# Replacing residues in a minibinder against maize Ycf3

The target is Ycf3, a photosystem I assembly protein from Zea mays. The site is mostly helical and includes hydrophobic, aromatic and charged side chains.

Target sequence: MPRSRINGNFIDKTFSIVANILLQIIPTTSGEKRAFTYYRDGMLAQSEGNYAEALQNYYEAMRLEIDPYDRSYILYNIGLIHTSNGEHTKALEYYFRALERNPFLPQAFNNMAVICHYRGEQAILQGDSEIAEAWFDQAAEYWKQAIALTPGNYIEAQNWLKITKRFEFE

Starting minibinder, 66 residues: MEDKERATAALNLFYDIYADPVSEILSSDLSDEEKDELIEFFGDFFDPVERKVRRYLRRLDEEEEQ

Predicted structure:
């Protein structure tokens, strides 16, 4: 029998169970456990498209979480919801806030590049080719940052950089 | 020190469970975009948990050296 595509929601639930086991083994405060619970529930709601519920959980996780790197993941996911809603200025604000706390977050760079690429496409539709090229150059710089941090990832971005002759790391 | 050994063993077990899904995603017939999204999701979920465990282990090591 041929294997179906792996359902992301099924895999999320499996890793959630294992993550809870790990957090039970180490001594954590009730605040740390509650922060992770809200973060987990936010991710699950987001994967189901329940963005209002996801944001509520992420704001609670942010209120309780004190580690700047763990906060950077929450900020990034809030930004991703804003990207999905077409609220690109808000999304960029959250990605910048995430990178201020964790400059080694390749997914933030990748999604900033996606926004820049979208803006370049909109500039083409408006006939503003010089503006479009500036946005595409900015997208390329962000994608190069993401790829430099995680070279085996971002396959689509790597292909775009090659096709557009922007794959130079100088 | 029983707590350090327990946390290390649990983290190693989690790595054993985690490694196969990423390799399966990369070798699948999913589109490049779908692969990128799934790998990012697993990293976003796993990395905060891993960081909490590793931070605990570092704290224990530092206490032993002091």
């Amino acid at each position: 029998m041929p294997r179906s595509r792996i359902n992301g929601n099924f895999i999320d639930k499996t890793f959630s169970i294992v993550a809870n086991i790990l957090l039970q083994i180490i001594p954590t405060t009730s605040g740390e456990k509650r922060a992770f619970t809200y973060y987990r529930d936010g991710m699950l709601a987001q994967s189901e498209g329940n963005y209002a519920e996801a944001l509520q959980n992420y704001y609670e996780a942010m209120r309780l979480e004190i580690d700047p790197y763990d906060r950077s993941y929450i900020l990034y996911n809030i930004g991703l919801i804003h990207t999905s809603n077409g609220e690109h200025t808000k999304a960029l604000e959250y990605y910048f806030r995430a990178l201020e706390r964790n400059p080694f977050l390749p997914q933030a760079f990748n999604n900033m590049a996606v926004i820049c690429h979208y803006r370049g496409e909109q500039a083409i539709l408006q006939g503003d080719s010089e503006i479009a090229e500036a946005w595409f150059d900015q997208a390329a710089e962000y994608w190069k940052q993401a790829i430099a941090l995680t070279p085996g990832n971002y396959i689509e971005a790597q292909n775009w950089l090659k096709i557009t002759k922007r794959f130079e790391f100088e | 020190m029983e707590d350090k050994e327990r946390a290390t063993a649990a983290l190693n077990l989690f790595y054993d469970i985690y490694a196969d899904p990423v390799s399966e995603i990369l070798s699948s017939d999913l589109s490049d975009e779908e692969k990128d999204e799934l790998i990012e999701f697993f990293g976003d979920f796993f990395d905060p948990v891993e960081r909490k465990v590793r931070r605990y282990l570092r704290r224990l090591d530092e206490e032993e050296e002091q």

All structures and binding effects here are computed estimates that only experiments could confirm. Each mutant is made from, and compared with, the best design so far, called the baseline. The starting binder cannot be placed reliably on the target, so its contacts are unknown.

## F14T/D36A

The binder trades an aromatic ring in helix 1 for a small polar threonine and loses a negative charge in helix 2. This mutant ranks lower. Its placement is still uncertain, so no contact explains the drop.

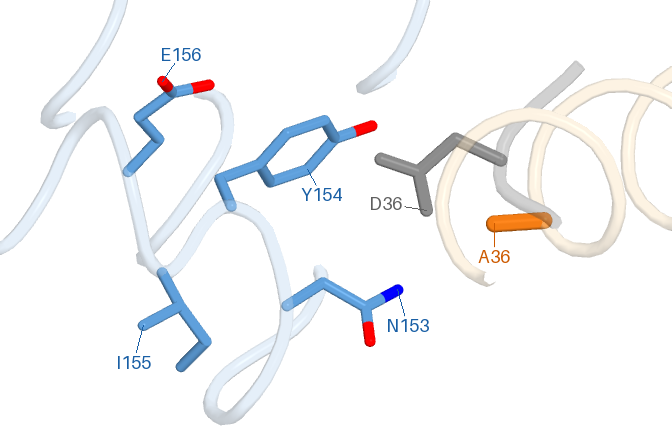
D36A near target N153, Y154, I155 and E156, with the old side chain gray, the new one orange and target residues blue. Throughout, dashed lines are the polar contacts of just the one model drawn; a bond that most other predictions lack is treated as absent in the text.

## D29W/F45K

A loop aspartate becomes tryptophan, and a helix 2 phenylalanine becomes lysine. The pair is expected to reduce affinity. Charging a hydrophobic position may be costly, but there is no dependable model of the complex to check.

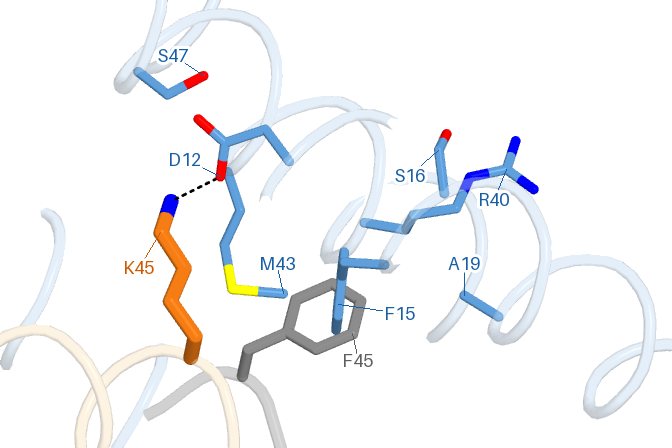
F45K with target F15, A19, R40 and M43.

## E24W/R55K

Tryptophan replaces a helix 1 glutamate, while binder position 55 swaps one positive side chain for another. The ranking is essentially unchanged, and the binding mode stays unresolved.

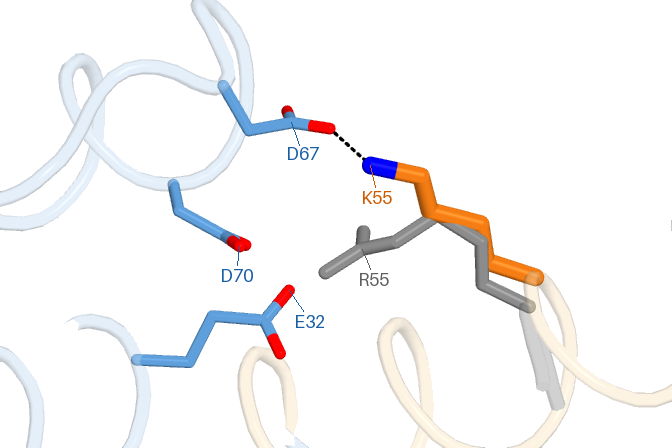
R55K beside target E32, D67 and D70.

## F42L/D44Q

In helix 2, an aromatic residue turns aliphatic and an acid becomes a longer, neutral amide. The replacements are predicted to be harmless, but bring neither a gain nor a defined placement. The starting design remains the baseline.

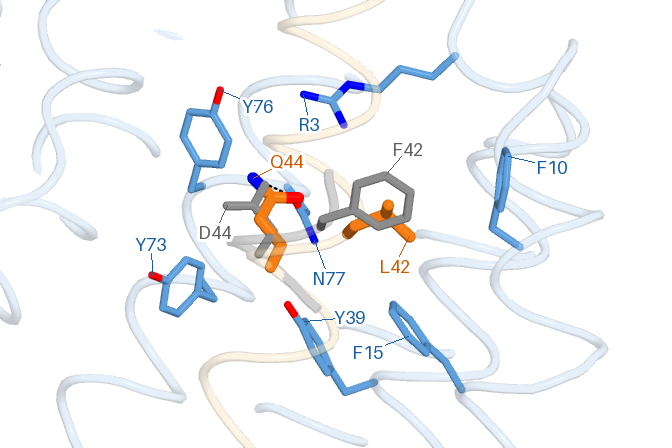
D44Q and F42L with target F10, F15, Y39, Y73 and Y76.

## P21K/V49W

Lysine replaces a helix 1 proline, and a helix 2 valine grows into tryptophan. The modelled interaction gets weaker, for reasons the uncertain structure cannot reveal.

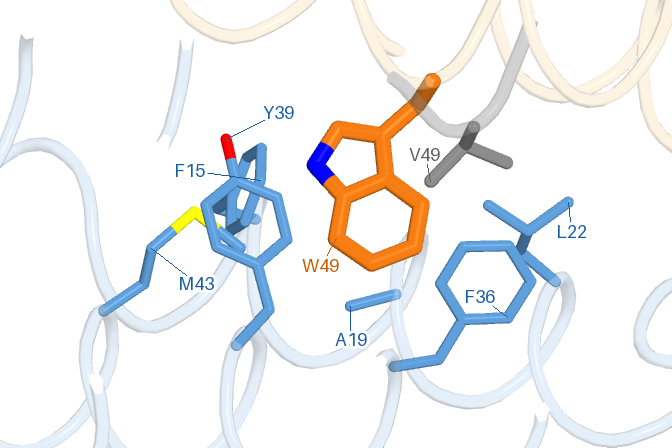
V49W among target F15, L22, F36 and Y39.

## D44N/R51H

Two charged residues in helix 2 change, aspartate to its amide counterpart and arginine to the shorter histidine. This mutant ranks far higher and becomes the baseline.

The binder now has a well-defined position. Its N44 lies against target Y73, hydrogen bonds to target Q107 and makes a backbone hydrogen bond to target Y39. Its H51 hydrogen bonds to target D67 and rests on target Y69. A short, neutral amide plausibly suits these tyrosines better than an acid or the longer glutamine tried earlier, although neither replacement is tested alone.

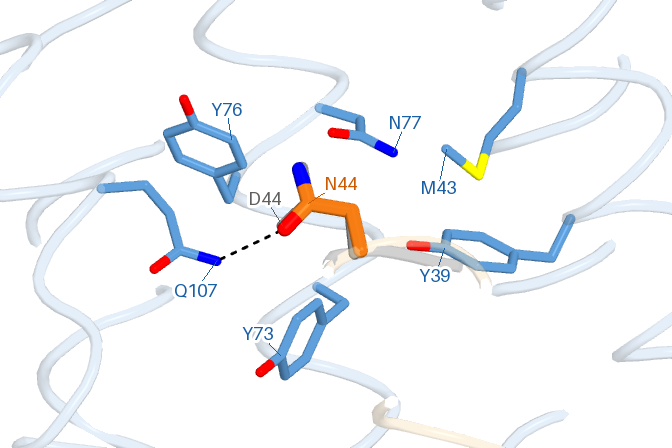
D44N with target Y39, Y73, Y76 and Q107.

## P48N/R55Y

In helix 2, P48 nestles against target Y39, D70 and Y73, while R55 forms salt bridges with target E32 and D67. Replacing both is predicted to be very harmful. The binder no longer settles reliably on the site, perhaps because it loses a compact ring among the tyrosines and a charge pairing at once.

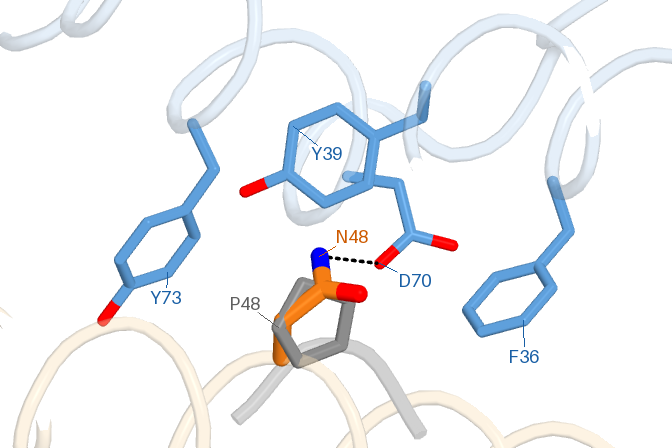
P48N with target F36, Y39, D70 and Y73.

## E37A/F46K/H51R

Along helix 2, E37 makes a backbone hydrogen bond to target R3, F46 touches target F15, and H51 engages target D67 and Y69. The modelled interaction gets much weaker with these replacements.

Binder R51 forms salt bridges with target D67 and D70, but A37 and K46 find no lasting partner. The binder shifts, and its F14 leaves target L22. The new salt bridges apparently cannot make up for the disturbed hydrophobic packing.

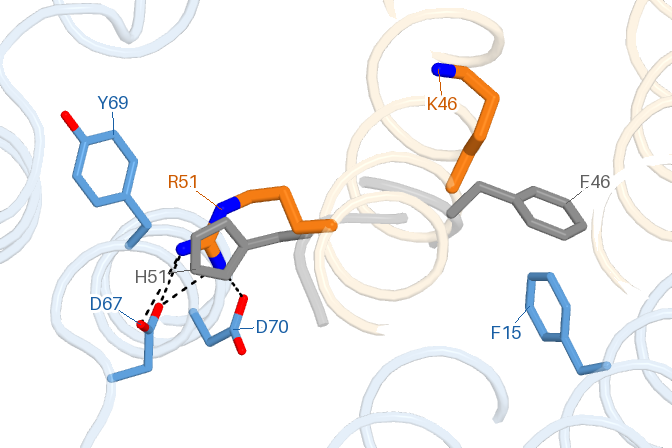
H51R and F46K with target F15, D67, Y69 and D70.

## S23D/L26R

These replacements put opposite charges at two helix 1 positions that make no consistent contact with the target. They are expected to enhance affinity greatly, and both enter the baseline.

Neither new side chain engages the target, yet the binder repositions. Its F14 gains target I21, its I25 reaches target I6, and its F41 moves from target I11 to F15, while some other contacts lapse. The benefit seems indirect: charges about a turn apart might stabilize the helix, but the contacts do not establish a cause.

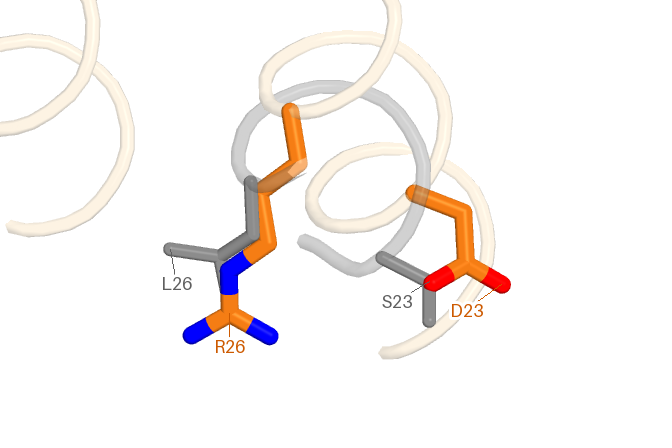
S23D and L26R, with the old binder overlaid on the new placement and no target residue near enough to draw.

## D16E/P21A/E37A

In helix 1, P21 touches target F10. Binder D16 and, since the shift, E37 have no regular target partner. The mutant ranks higher, so all three replacements are carried forward.

Binder A21 keeps the contact with target F10, and the binder's loop residue L30 now meets target I6. Alanine favors helices and restores the backbone NH that proline lacks, which may help, though the credit cannot be divided.

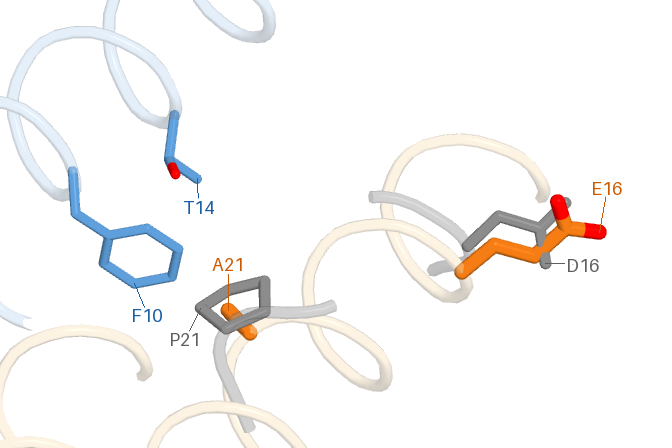
P21A and D16E with target F10 and T14.

## F41M/F42M/K52W

In helix 2, F41 covers target F15, M43, Q46 and S47, and F42 covers target F10, I11, T14 and F15. Binder K52 runs along target L22 and F36 and pairs with target E65 and D70. The combination is expected to reduce affinity sharply.

The binder moves, leaving M41 at target G8, I11 and D12, M42 at target I11 and F15, and W52 at target I26, K33 and F36. Flexible methionines probably fit less well than the rings, and tryptophan cannot form lysine's salt bridges.

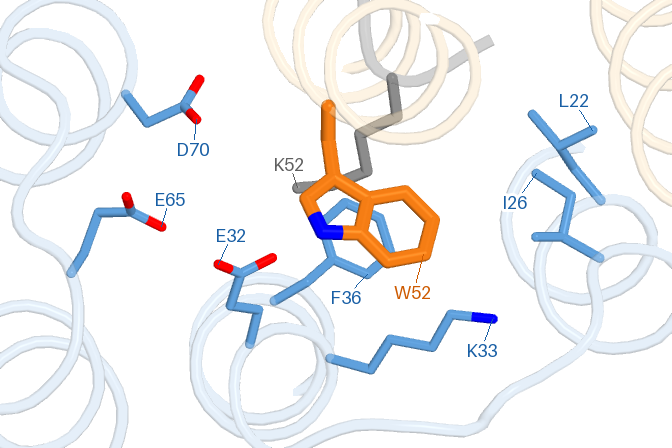
K52W with target L22, I26, K33, F36, E65 and D70.

## D47M/P48N/H51R

Binder D47 hydrogen bonds to target Y73, P48 sits against target Y39 and Y73, and H51 meets target D67 and Y69. With all three replaced, the design ranks far lower.

Binder M47 only grazes target Y69 and Y73. Binder N48 bonds to target D70 but leaves Y73, and N44 loses its backbone bond to target Y39. Binder R51 again pairs with target D67 and D70, suggesting that added polar bonds do not compensate for a poorer fit among the tyrosines.

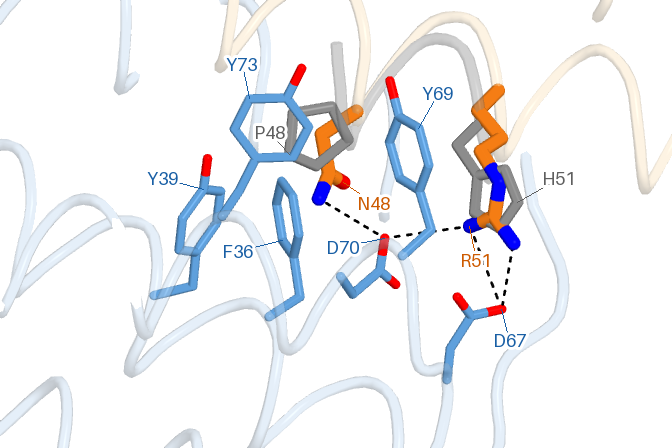
P48N and H51R with target Y39, D67, Y69, D70 and Y73.

## L30E/F45W/P48Y

The binder's loop residue L30 touches target I6. In helix 2, F45 lies against target F15, V18, F36, R40 and M43, and P48 against target Y39 and Y73. This set is predicted to be harmful.

Binder E30 hydrogen bonds to the backbone of target I6, W45 adds target A19 and Y39, and Y48 adds target F36, D70 and a hydrogen bond to E65. However, binder N44 loses its contact with target Y73 and its bond to Y39. The larger rings may gain their contacts at this neighbor's expense.

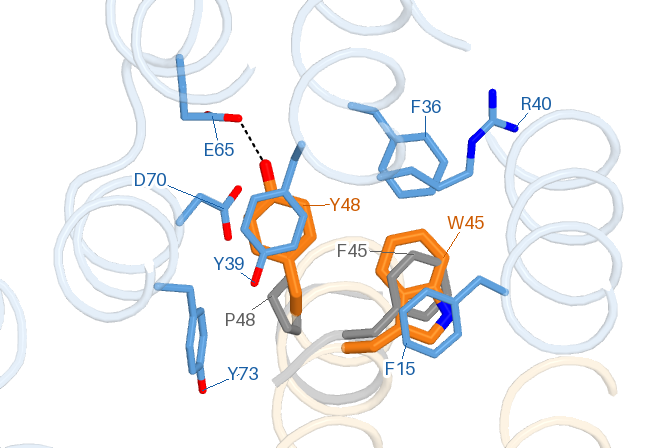
F45W and P48Y with target F15, F36, Y39, E65 and Y73.

## Y15D/F46K

Binder Y15, in helix 1, has no persistent target contact, whereas F46 now rests on target T14 and V18. The modelled interaction gets weaker. Neither D15 nor K46 holds onto the target. Lost packing at position 46 is the likeliest cause, though Y15D could also affect the binder's fold.

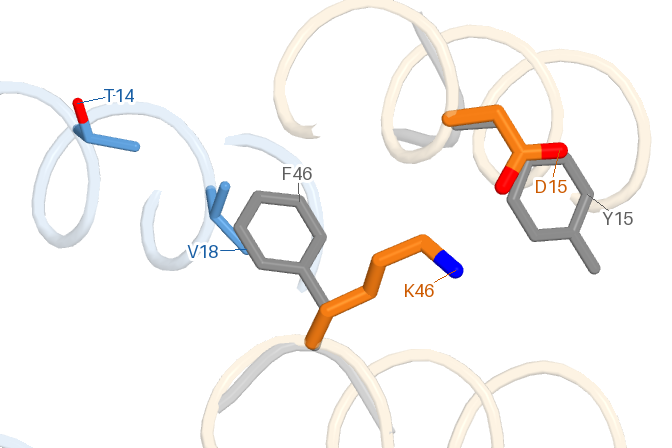
F46K and Y15D with target T14 and V18.

## F42I/F46K/V49A

In helix 2, F42 and F46 together span target F10, I11, T14, F15 and V18, while V49 meets target V18, L22 and F36. The mutant ranks lower.

Binder I42 keeps only target I11 and F15, K46 again disengages, and A49 scarcely reaches valine's former partners. Smaller or charged side chains probably leave this hydrophobic surface poorly covered.

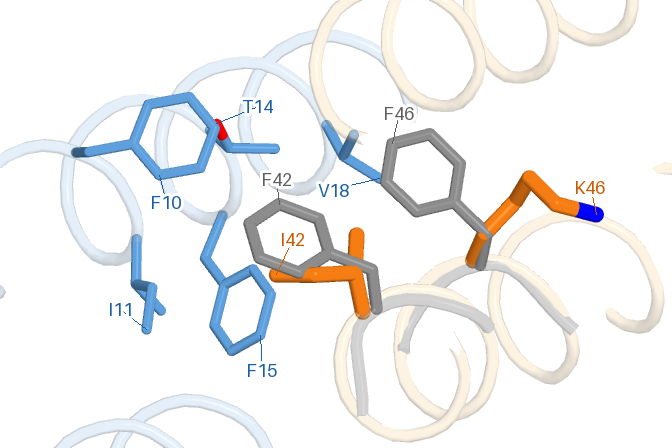
F42I and F46K with target F10, I11, T14, F15 and V18.

## The resulting design

The best design carries D16E/P21A/S23D/L26R/E37A/D44N/R51H. It ranks far higher than the start and has a confidently predicted interface.

Final sequence: MEDKERATAALNLFYEIYADAVDEIRSSDLSDEEKDALIEFFGNFFDPVEHKVRRYLRRLDEEEEQ

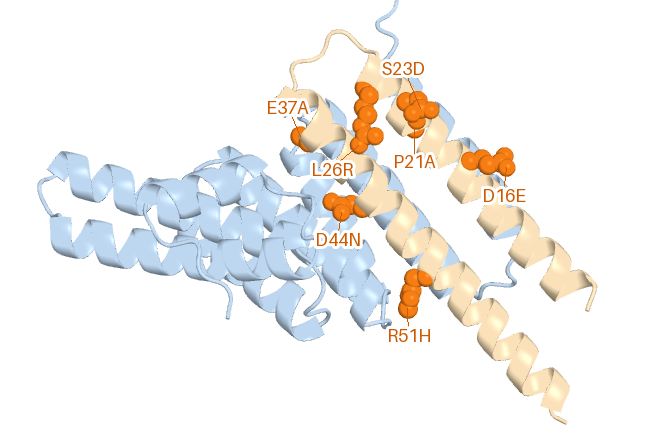
The final complex, with the target pale blue, the binder pale orange and side chains that differ from the start as orange spheres.

## What Ycf3 wants from a binder

The predictions favor an interface carried mainly by binder helix 2. Phenylalanines at 41, 42, 45 and 46, with valine at 49, cover the hydrophobic surface around target F15, V18 and F36. Binder F14, I17 and A21 extend this packing from helix 1, where D23 and R26 appear to help indirectly.

Near the target's tyrosines, the models favor compact binder residues: a neutral amide at 44, aspartate at 47, proline at 48 and histidine at 51. Positive binder residues K52 and R55 complement target E65, D67 and D70.

Although replacements are only tested in combination, the predictions argue against lysine at 46, a return to arginine at 51, replacing P48, thinning the phenylalanine cluster, and removing the charges at 52 or 55. Extra contacts are a poor guide when they come at the cost of existing packing.